# Designing a minibinder against a bacterial DUF4180 protein

A tyrosine stood out in the modelled binding site of this bacterial DUF4180 domain-containing protein, lying against both arginine and leucine side chains of a 92-residue helical minibinder. Other tyrosines, nonpolar side chains and charged groups made up much of the surrounding surface.

Target sequence: MEIIEHSLKGIKVAEVISNEIIIQNLEDAIDLMGNIYYQGFDKLILYQKNITADFFDLKTKLAGDILQKFAQYQLPLIIIGDFSIYSSKSLNDFIYESNQGRQVRFQSSLNEALNVL

Starting binder: MRRLSREERRERAKRRYERLSEQAEALLESMRRVRRELSGEERERRLERIGRGFDLIMEAMEFIVAQLDGPSEEEALRRIRELRRRAEELRR

Computed backbone of the complex, before any changes:
């Protein structure tokens, strides 16, 4: 796992780069958050491919549990990926509603992710 | 892969607790470094951010302790209290 830093007017943003699943469960999310805080980052960018598919199946409740931690500890999160592949109405509604705020956002590219910081 | 036994699950929990304890120590060292090297608003912003990470790790450690039994639980709680006390001194 590598972390690329992006700096924007004193805001440090961590982009996590990996070929592996980084988040399989809530414990993994907490471990990552701890590492991000240790390095002093203010925001986090993750890729869809580095997150277990179960996250995107809302019936598992994994997204709810994980995103609650990000909100509770105030670490803004951007997930980059292709979300047009999902047919679930509940997931698409969740993504749409999330993108109206700033706590968690779903974007299609790094460029878009950096523009909504 | 077969289901983990009760003993195997406890051993995984202990290893995770120890890893989180190491993260907590690293966060305390970061707090000490920030207090020594920075000042003013920058110091306060950095301490606040590191403090969020520390609080997250403490919550995670407390959750694991609830899964431990007997003497291991008591020792783990003492460690958490000691870590919290040290953090309080650094965040003043």
């Amino acid at each position: 796992m590598e972390i690329i830093e992006h700096s924007l007017k004193g805001i440090k943003v961590a982009e996590v780069i990996s070929n592996e699943i980084i988040i399989q469960n809530l414990e993994d999310a907490i471990d990552l958050m701890g590492n991000i805080y240790y390095q002093g980052f203010d925001k986090l960018i993750l890729y869809q491919k580095n997150i277990t598919a179960d996250f995107f199946d809302l019936k598992t409740k994994l997204a709810g549990d994980i995103l609650q931690k990000f909100a509770q500890y105030q670490l803004p999160l951007i997930i980059i990926g292709d979300f047009s592949i999902y047919s679930s109405k509940s997931l698409n509604d969740f993504i749409y509603e999330s993108n109206q705020g700033r706590q968690v956002r779903f974007q299609s590219s790094l460029n878009e992710a950096l523009n909504v910081l | 892969m077969r289901r983990l036994s009760r003993e195997e699950r406890r051993e995984r929990a202990k290893r995770r607790y120890e890893r989180l304890s190491e993260q907590a120590e690293a966060l305390l060292e970061s707090m000490r470094r920030v207090r020594r090297e920075l000042s003013g608003e920058e110091r306060e912003r950095r301490l606040e951010r590191i403090g969020r990470g520390f609080d997250l790790i403490m919550e995670a450690m407390e959750f694991i302790v609830a899964q431990l039994d007997g003497p291991s639980e008591e020792e783990a709680l003492r460690r958490i209290r000691e870590l919290r006390r040290r953090a309080e001194e650094l965040r003043r």

Every structure and effect described here was predicted, and none was measured. A script chose each replacement and applied it to the template, meaning the best design so far. Only a candidate that improved on the template was carried forward.

## L68M

Methionine replaced the binder's L68, a loop residue with no persistent target contact. The prediction made L68M a non-event for binding. Methionine formed no lasting contact either, suggesting that the position lay outside the interface.

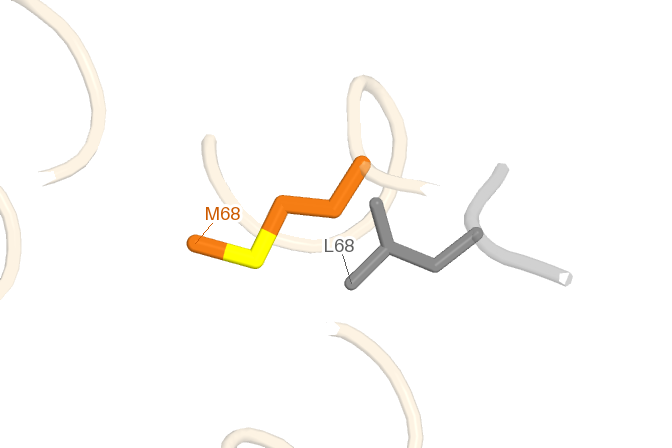
L68M is shown with the old side chain gray and the new one orange; target residues, blue in other close-ups, are too distant to appear. In every panel, a dashed line is a polar contact in that particular model; the text goes by what most predictions agree on, which may be fewer bonds.

## R16I

Isoleucine replaced R16 in the binder's first helix. The arginine had rested against target E27, hydrogen-bonded to its backbone and formed salt bridges with target E27 and D31. Against the template, R16I was predicted to leave a far poorer binder. No reliable bound arrangement emerged, probably because isoleucine could supply neither the charge nor the side-chain hydrogen bonds.

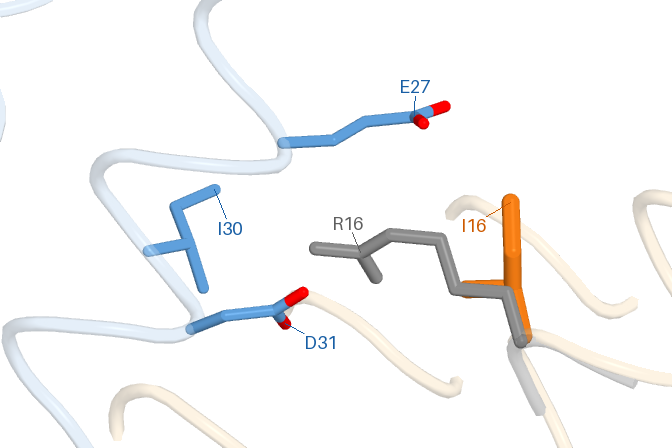
R16I is shown with target E27, I30 and D31.

## G53R

In the binder's second helix, G53, which only grazed target Y37, became arginine. Applied to the template, G53R strongly disfavored predicted binding. The complex could not be modelled with confidence; a long side chain may have found no room between the partners.

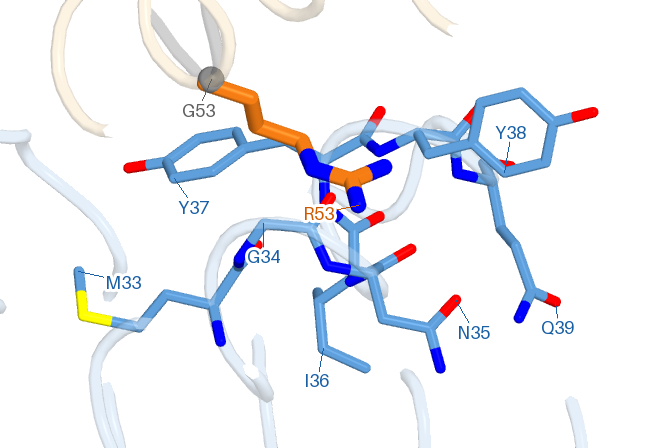
G53R appears beside the target stretch from M33 to Q39.

## L27Q

Glutamine replaced the binder's L27, a first-helix residue lying against target Y38. Candidate and template were expected to bind about equally. Glutamine kept that contact, and binder R52 gained one with target Y73. A wholly nonpolar side chain was apparently unnecessary here, but the template retained leucine.

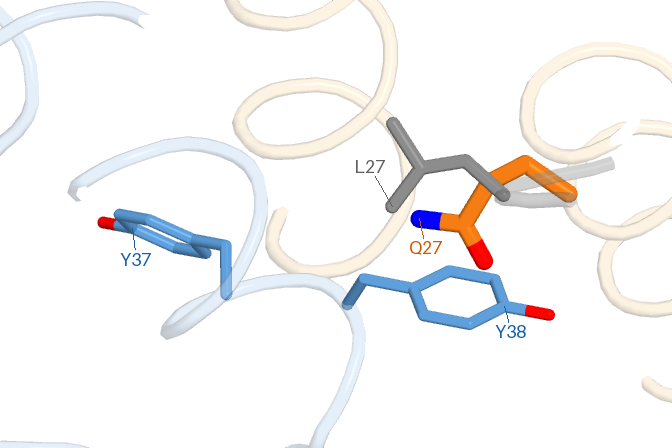
L27Q is shown with target Y37 and Y38.

## L56W

The binder's L56, on the second helix, nestled among target I30, M33, Y37 and Y73. Its replacement by tryptophan amounted to a large loss in predicted binding. The candidate had no dependable placement, plausibly because the bulky indole could not fit where leucine had.

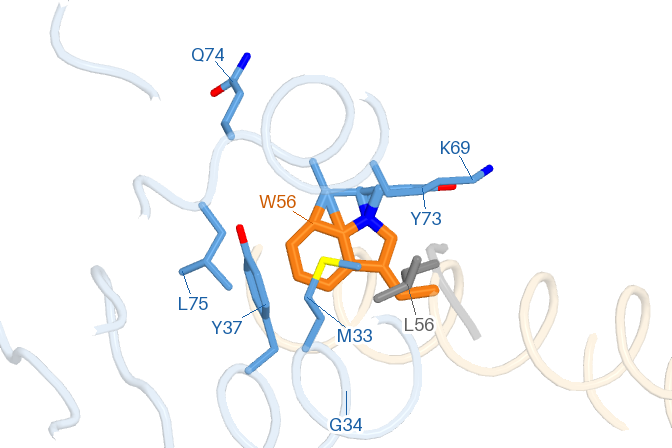
L56W appears with target residues including M33, Y37 and Y73.

## R16P

Proline replaced binder R16, the salt-bridge partner of target E27 and D31. R16P was predicted to make a much poorer binder than the template. No convincing complex resulted. As with isoleucine, losing arginine's polar contacts was a likely cause, and proline may also have distorted the helix.

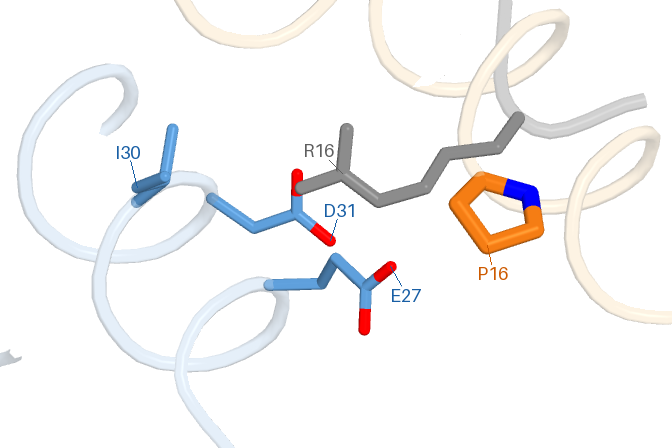
R16P is shown with target E27, I30 and D31.

## R45I

The binder's R45, which formed a salt bridge from the second helix to target D42, became isoleucine. In the calculation, R45I was roughly binding-neutral and was not kept. Isoleucine made no sustained target contact, while binder R49 gained a hydrogen bond to the backbone of target G40. The lost bridge seemed dispensable, perhaps because R49 had also paired with D42.

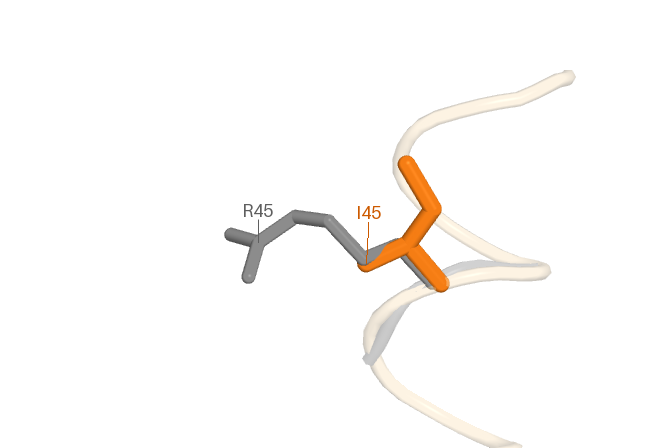
R45I is shown with no target residue near enough to draw.

## L56Y

Tyrosine took the place of binder L56 amid target I30, M33, Y37 and Y73. Compared with the template, this candidate was expected to bind far more weakly. Its position on the target was uncertain. Even a ring smaller than tryptophan's seemed a poor match for the space leucine filled.

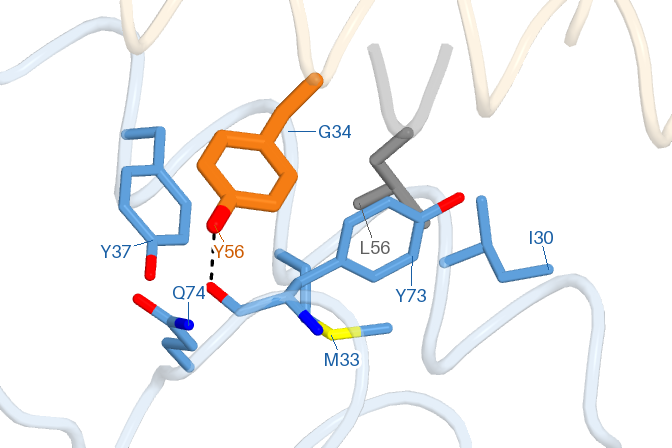
L56Y appears with target residues including I30, M33, Y37 and Y73.

## Q23E

Glutamate replaced the binder's Q23, a first-helix residue hydrogen-bonded to the backbone of target D31. The model read Q23E as a major loss for binding and offered no trustworthy complex. Although similar in shape, glutamate lacked the amide's hydrogen-bond donor, and its negative charge may have repelled D31.

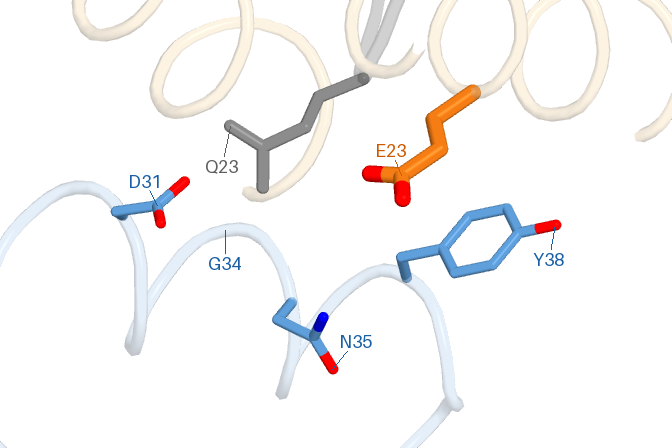
Q23E is shown with target D31, G34, N35 and Y38.

## R16K

Lysine replaced binder R16 opposite target E27 and D31. Relative to the template, R16K was predicted to yield a much poorer binder. Again, no reliable arrangement was found. Positive charge alone seemed insufficient: together with isoleucine and proline, lysine pointed to a need for arginine's reach and its broad, hydrogen-bonding guanidinium group.

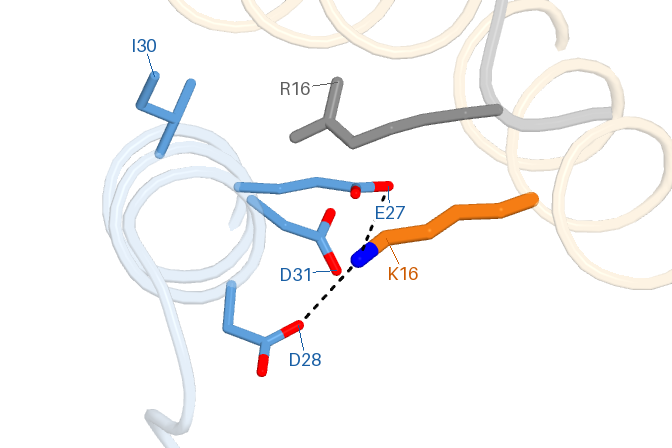
R16K appears with target E27, D28, I30 and D31.

## L56K

Binder L56, in contact with target I30, M33, Y37 and Y73, became lysine. On this template, L56K heavily disfavored computed binding. The binding geometry was unresolved, possibly because lysine lacked leucine's shape and brought a charge into largely nonpolar surroundings.

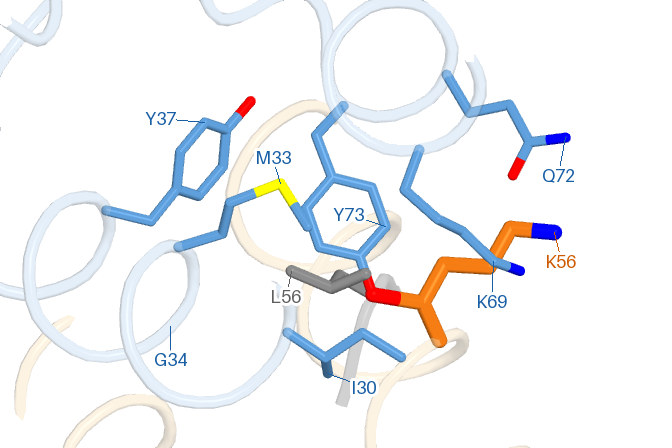
L56K is shown with target residues including M33, Y37, K69 and Y73.

## A26G

Glycine replaced A26 in the binder's first helix, removing a methyl group that had rested on target Y38. The candidate was predicted to bind more tightly than the template and took its place. Glycine scarcely brushed Y38, so the contacts did not explain the gain, although the extra room may have let the helix settle differently.

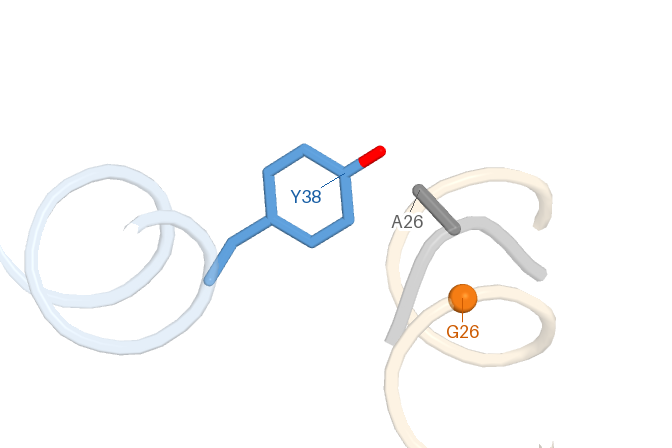
A26G is shown beside target Y38.

## L56M

Methionine replaced binder L56, which now touched target M33, Y37 and Y73. The computed result was a large loss for binding. Methionine kept M33 and Y73 but lost Y37, while binder E59 gained a hydrogen bond to target Q72. Taken with the other replacements here, this suggested that leucine's compact, branched shape mattered beyond its hydrophobicity.

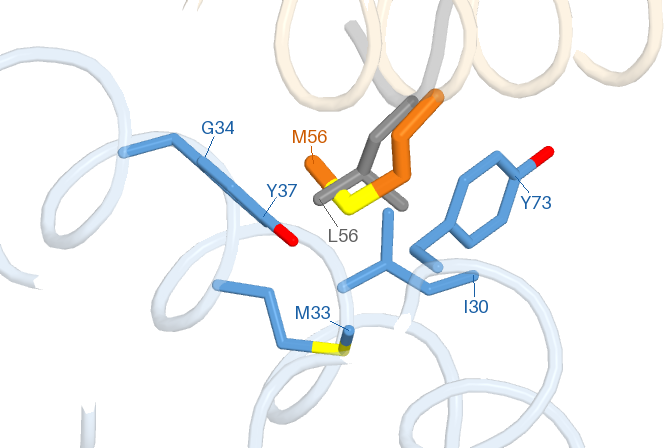
L56M appears with target I30, M33, G34, Y37 and Y73.

## A60P

The binder's A60, a second-helix residue in glancing contact with target I30, became proline. Against the template, A60P was predicted to leave a far poorer binder. No credible complex emerged. Lacking a backbone amide hydrogen, proline probably disrupted the helix that carried binder L56 and E59.

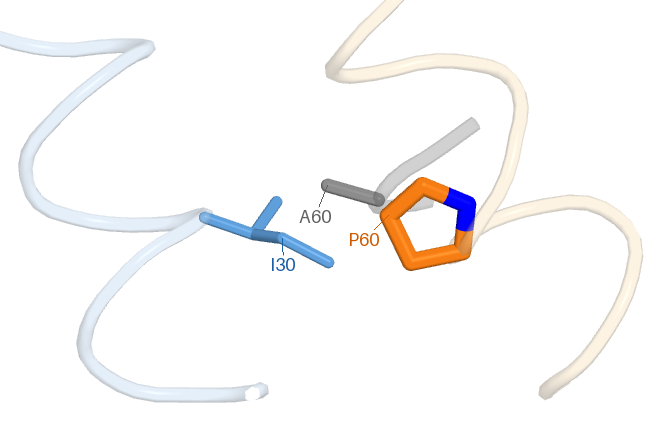
A60P is shown beside target I30.

## F63L

Leucine replaced the binder's F63, whose ring reached from the second helix to lie against target E27. Applied to the template, F63L favored predicted binding and was carried forward with A26G. Leucine had no stable target contact, leaving the gain without a direct explanation. Removing a nonpolar ring may have freed E27 for polar partners.

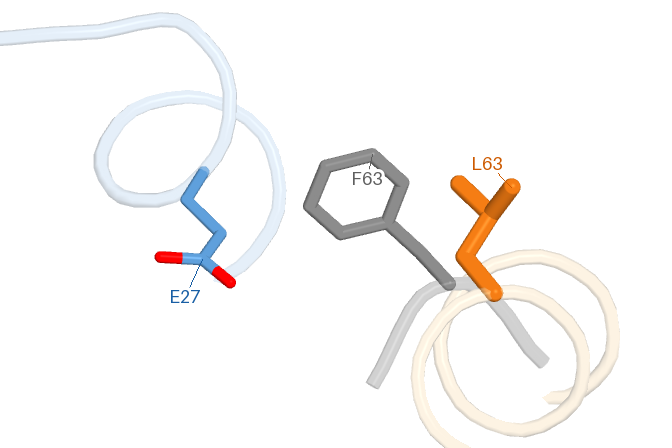
F63L is shown beside target E27.

## L27V

Binder L27, still resting on target Y38, became valine. This candidate was expected to bind much more weakly than the template and could not be placed reliably. Unlike leucine and the tolerated glutamine, valine branched at the beta carbon, which may have strained the helix; it also had less reach.

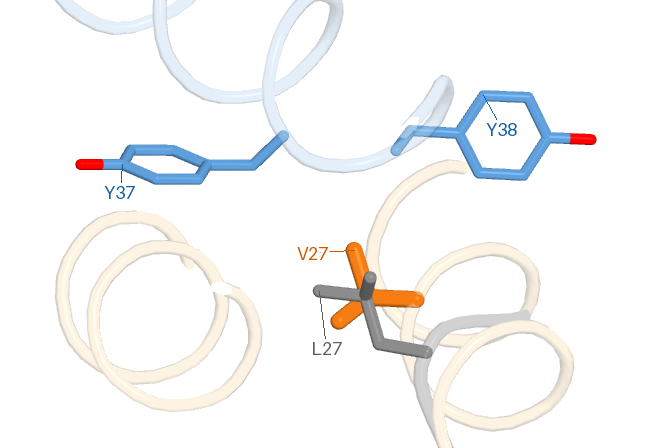
L27V appears with target Y37 and Y38.

## L56M, revisited

Methionine again replaced binder L56, which touched target M33, Y37 and Y73 in the A26G/F63L template. The prediction was again a heavy loss for binding. Methionine met target I30, M33 and Y73, and binder Q67 gained a hydrogen bond to target E27. The Y37 contact vanished as before, supporting the inference that leucine's shape mattered.

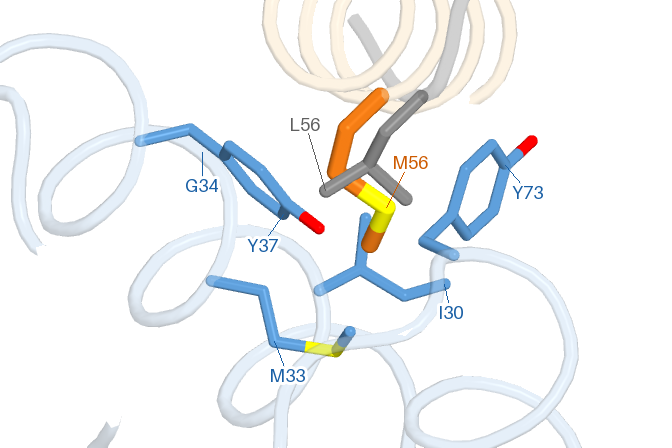
L56M is shown with target I30, M33, G34, Y37 and Y73.

## L27I

Isoleucine replaced its isomer, binder L27, beside target Y38. L27I was predicted to give a far poorer binder than the template. Isoleucine still touched Y38, but binder Q23 no longer did, and binder R52 lost hydrogen bonds to target Y37 and the backbone of target Y73. Beta branching, shared with valine, may have shifted the helices against the target.

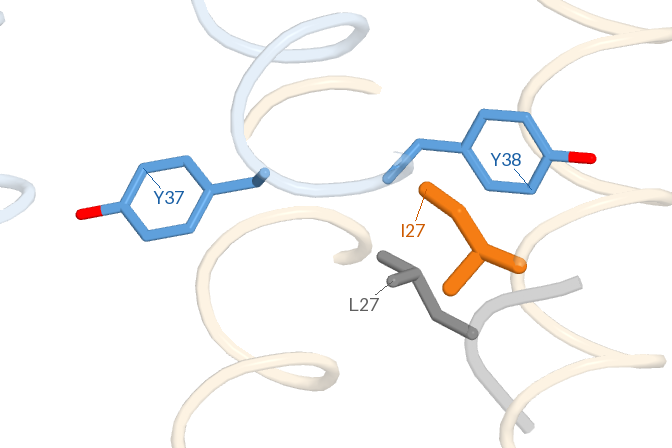
L27I appears with target Y37 and Y38.

## R52F

Phenylalanine replaced R52 in the binder's second helix. The arginine had lain along target Y37 and Q74, hydrogen-bonding to Y37 and the backbone of target Y73. In the model, R52F favored binding and was kept. The ring settled against target Y37, Y73 and Q74. Binder R49 gained hydrogen bonds to Y37 and the Q74 backbone, and binder D55 came against Y73. Aromatic packing plausibly suited these tyrosines, with R49 taking over the polar role.

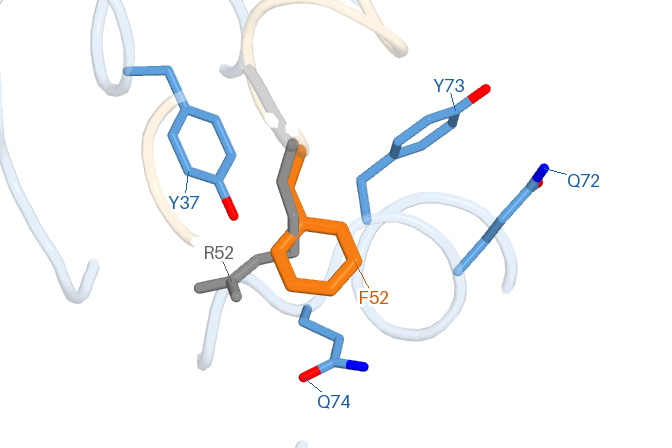
R52F is shown with target Y37, Q72, Y73 and Q74.

## A26G/F63L/R52F

The best design combined A26G/F63L/R52F. It was predicted to bind far better than the starting binder, and its interface was modelled with confidence.

Final binder: MRRLSREERRERAKRRYERLSEQAEGLLESMRRVRRELSGEERERRLERIGFGFDLIMEAMELIVAQLDGPSEEEALRRIRELRRRAEELRR

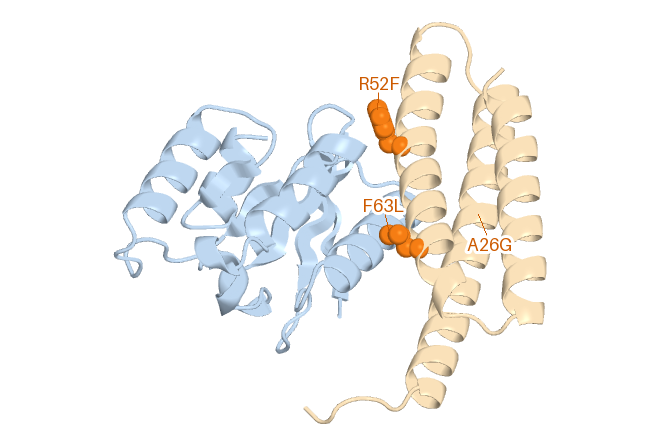
The final complex is shown with the target pale blue, the binder pale orange and the side chains that differ from the start as orange spheres.

Opposite the target's acidic residues, the predictions favored arginine. Binder R12, R16 and R19 served the patch formed by target E27 and D31, and even lysine could not stand in at position 16. Binder R46 and R49 paired with target D42, whereas R45 was dispensable.

Around target Y37 and Y73, the predictions favored phenylalanine at binder position 52 and leucine at 56, with binder E59 linking target Y73 and K69. Facing target Y38, they favored glutamine at binder position 23, glycine at 26, and leucine or glutamine at 27. Leucine was preferred to phenylalanine at 63.

The binder features to avoid, by the same predictions, were proline in the contacting helices, negative charge at 23, beta branching at 27, a long side chain such as arginine at 53, and aromatic, charged or unbranched substitutes for leucine at 56.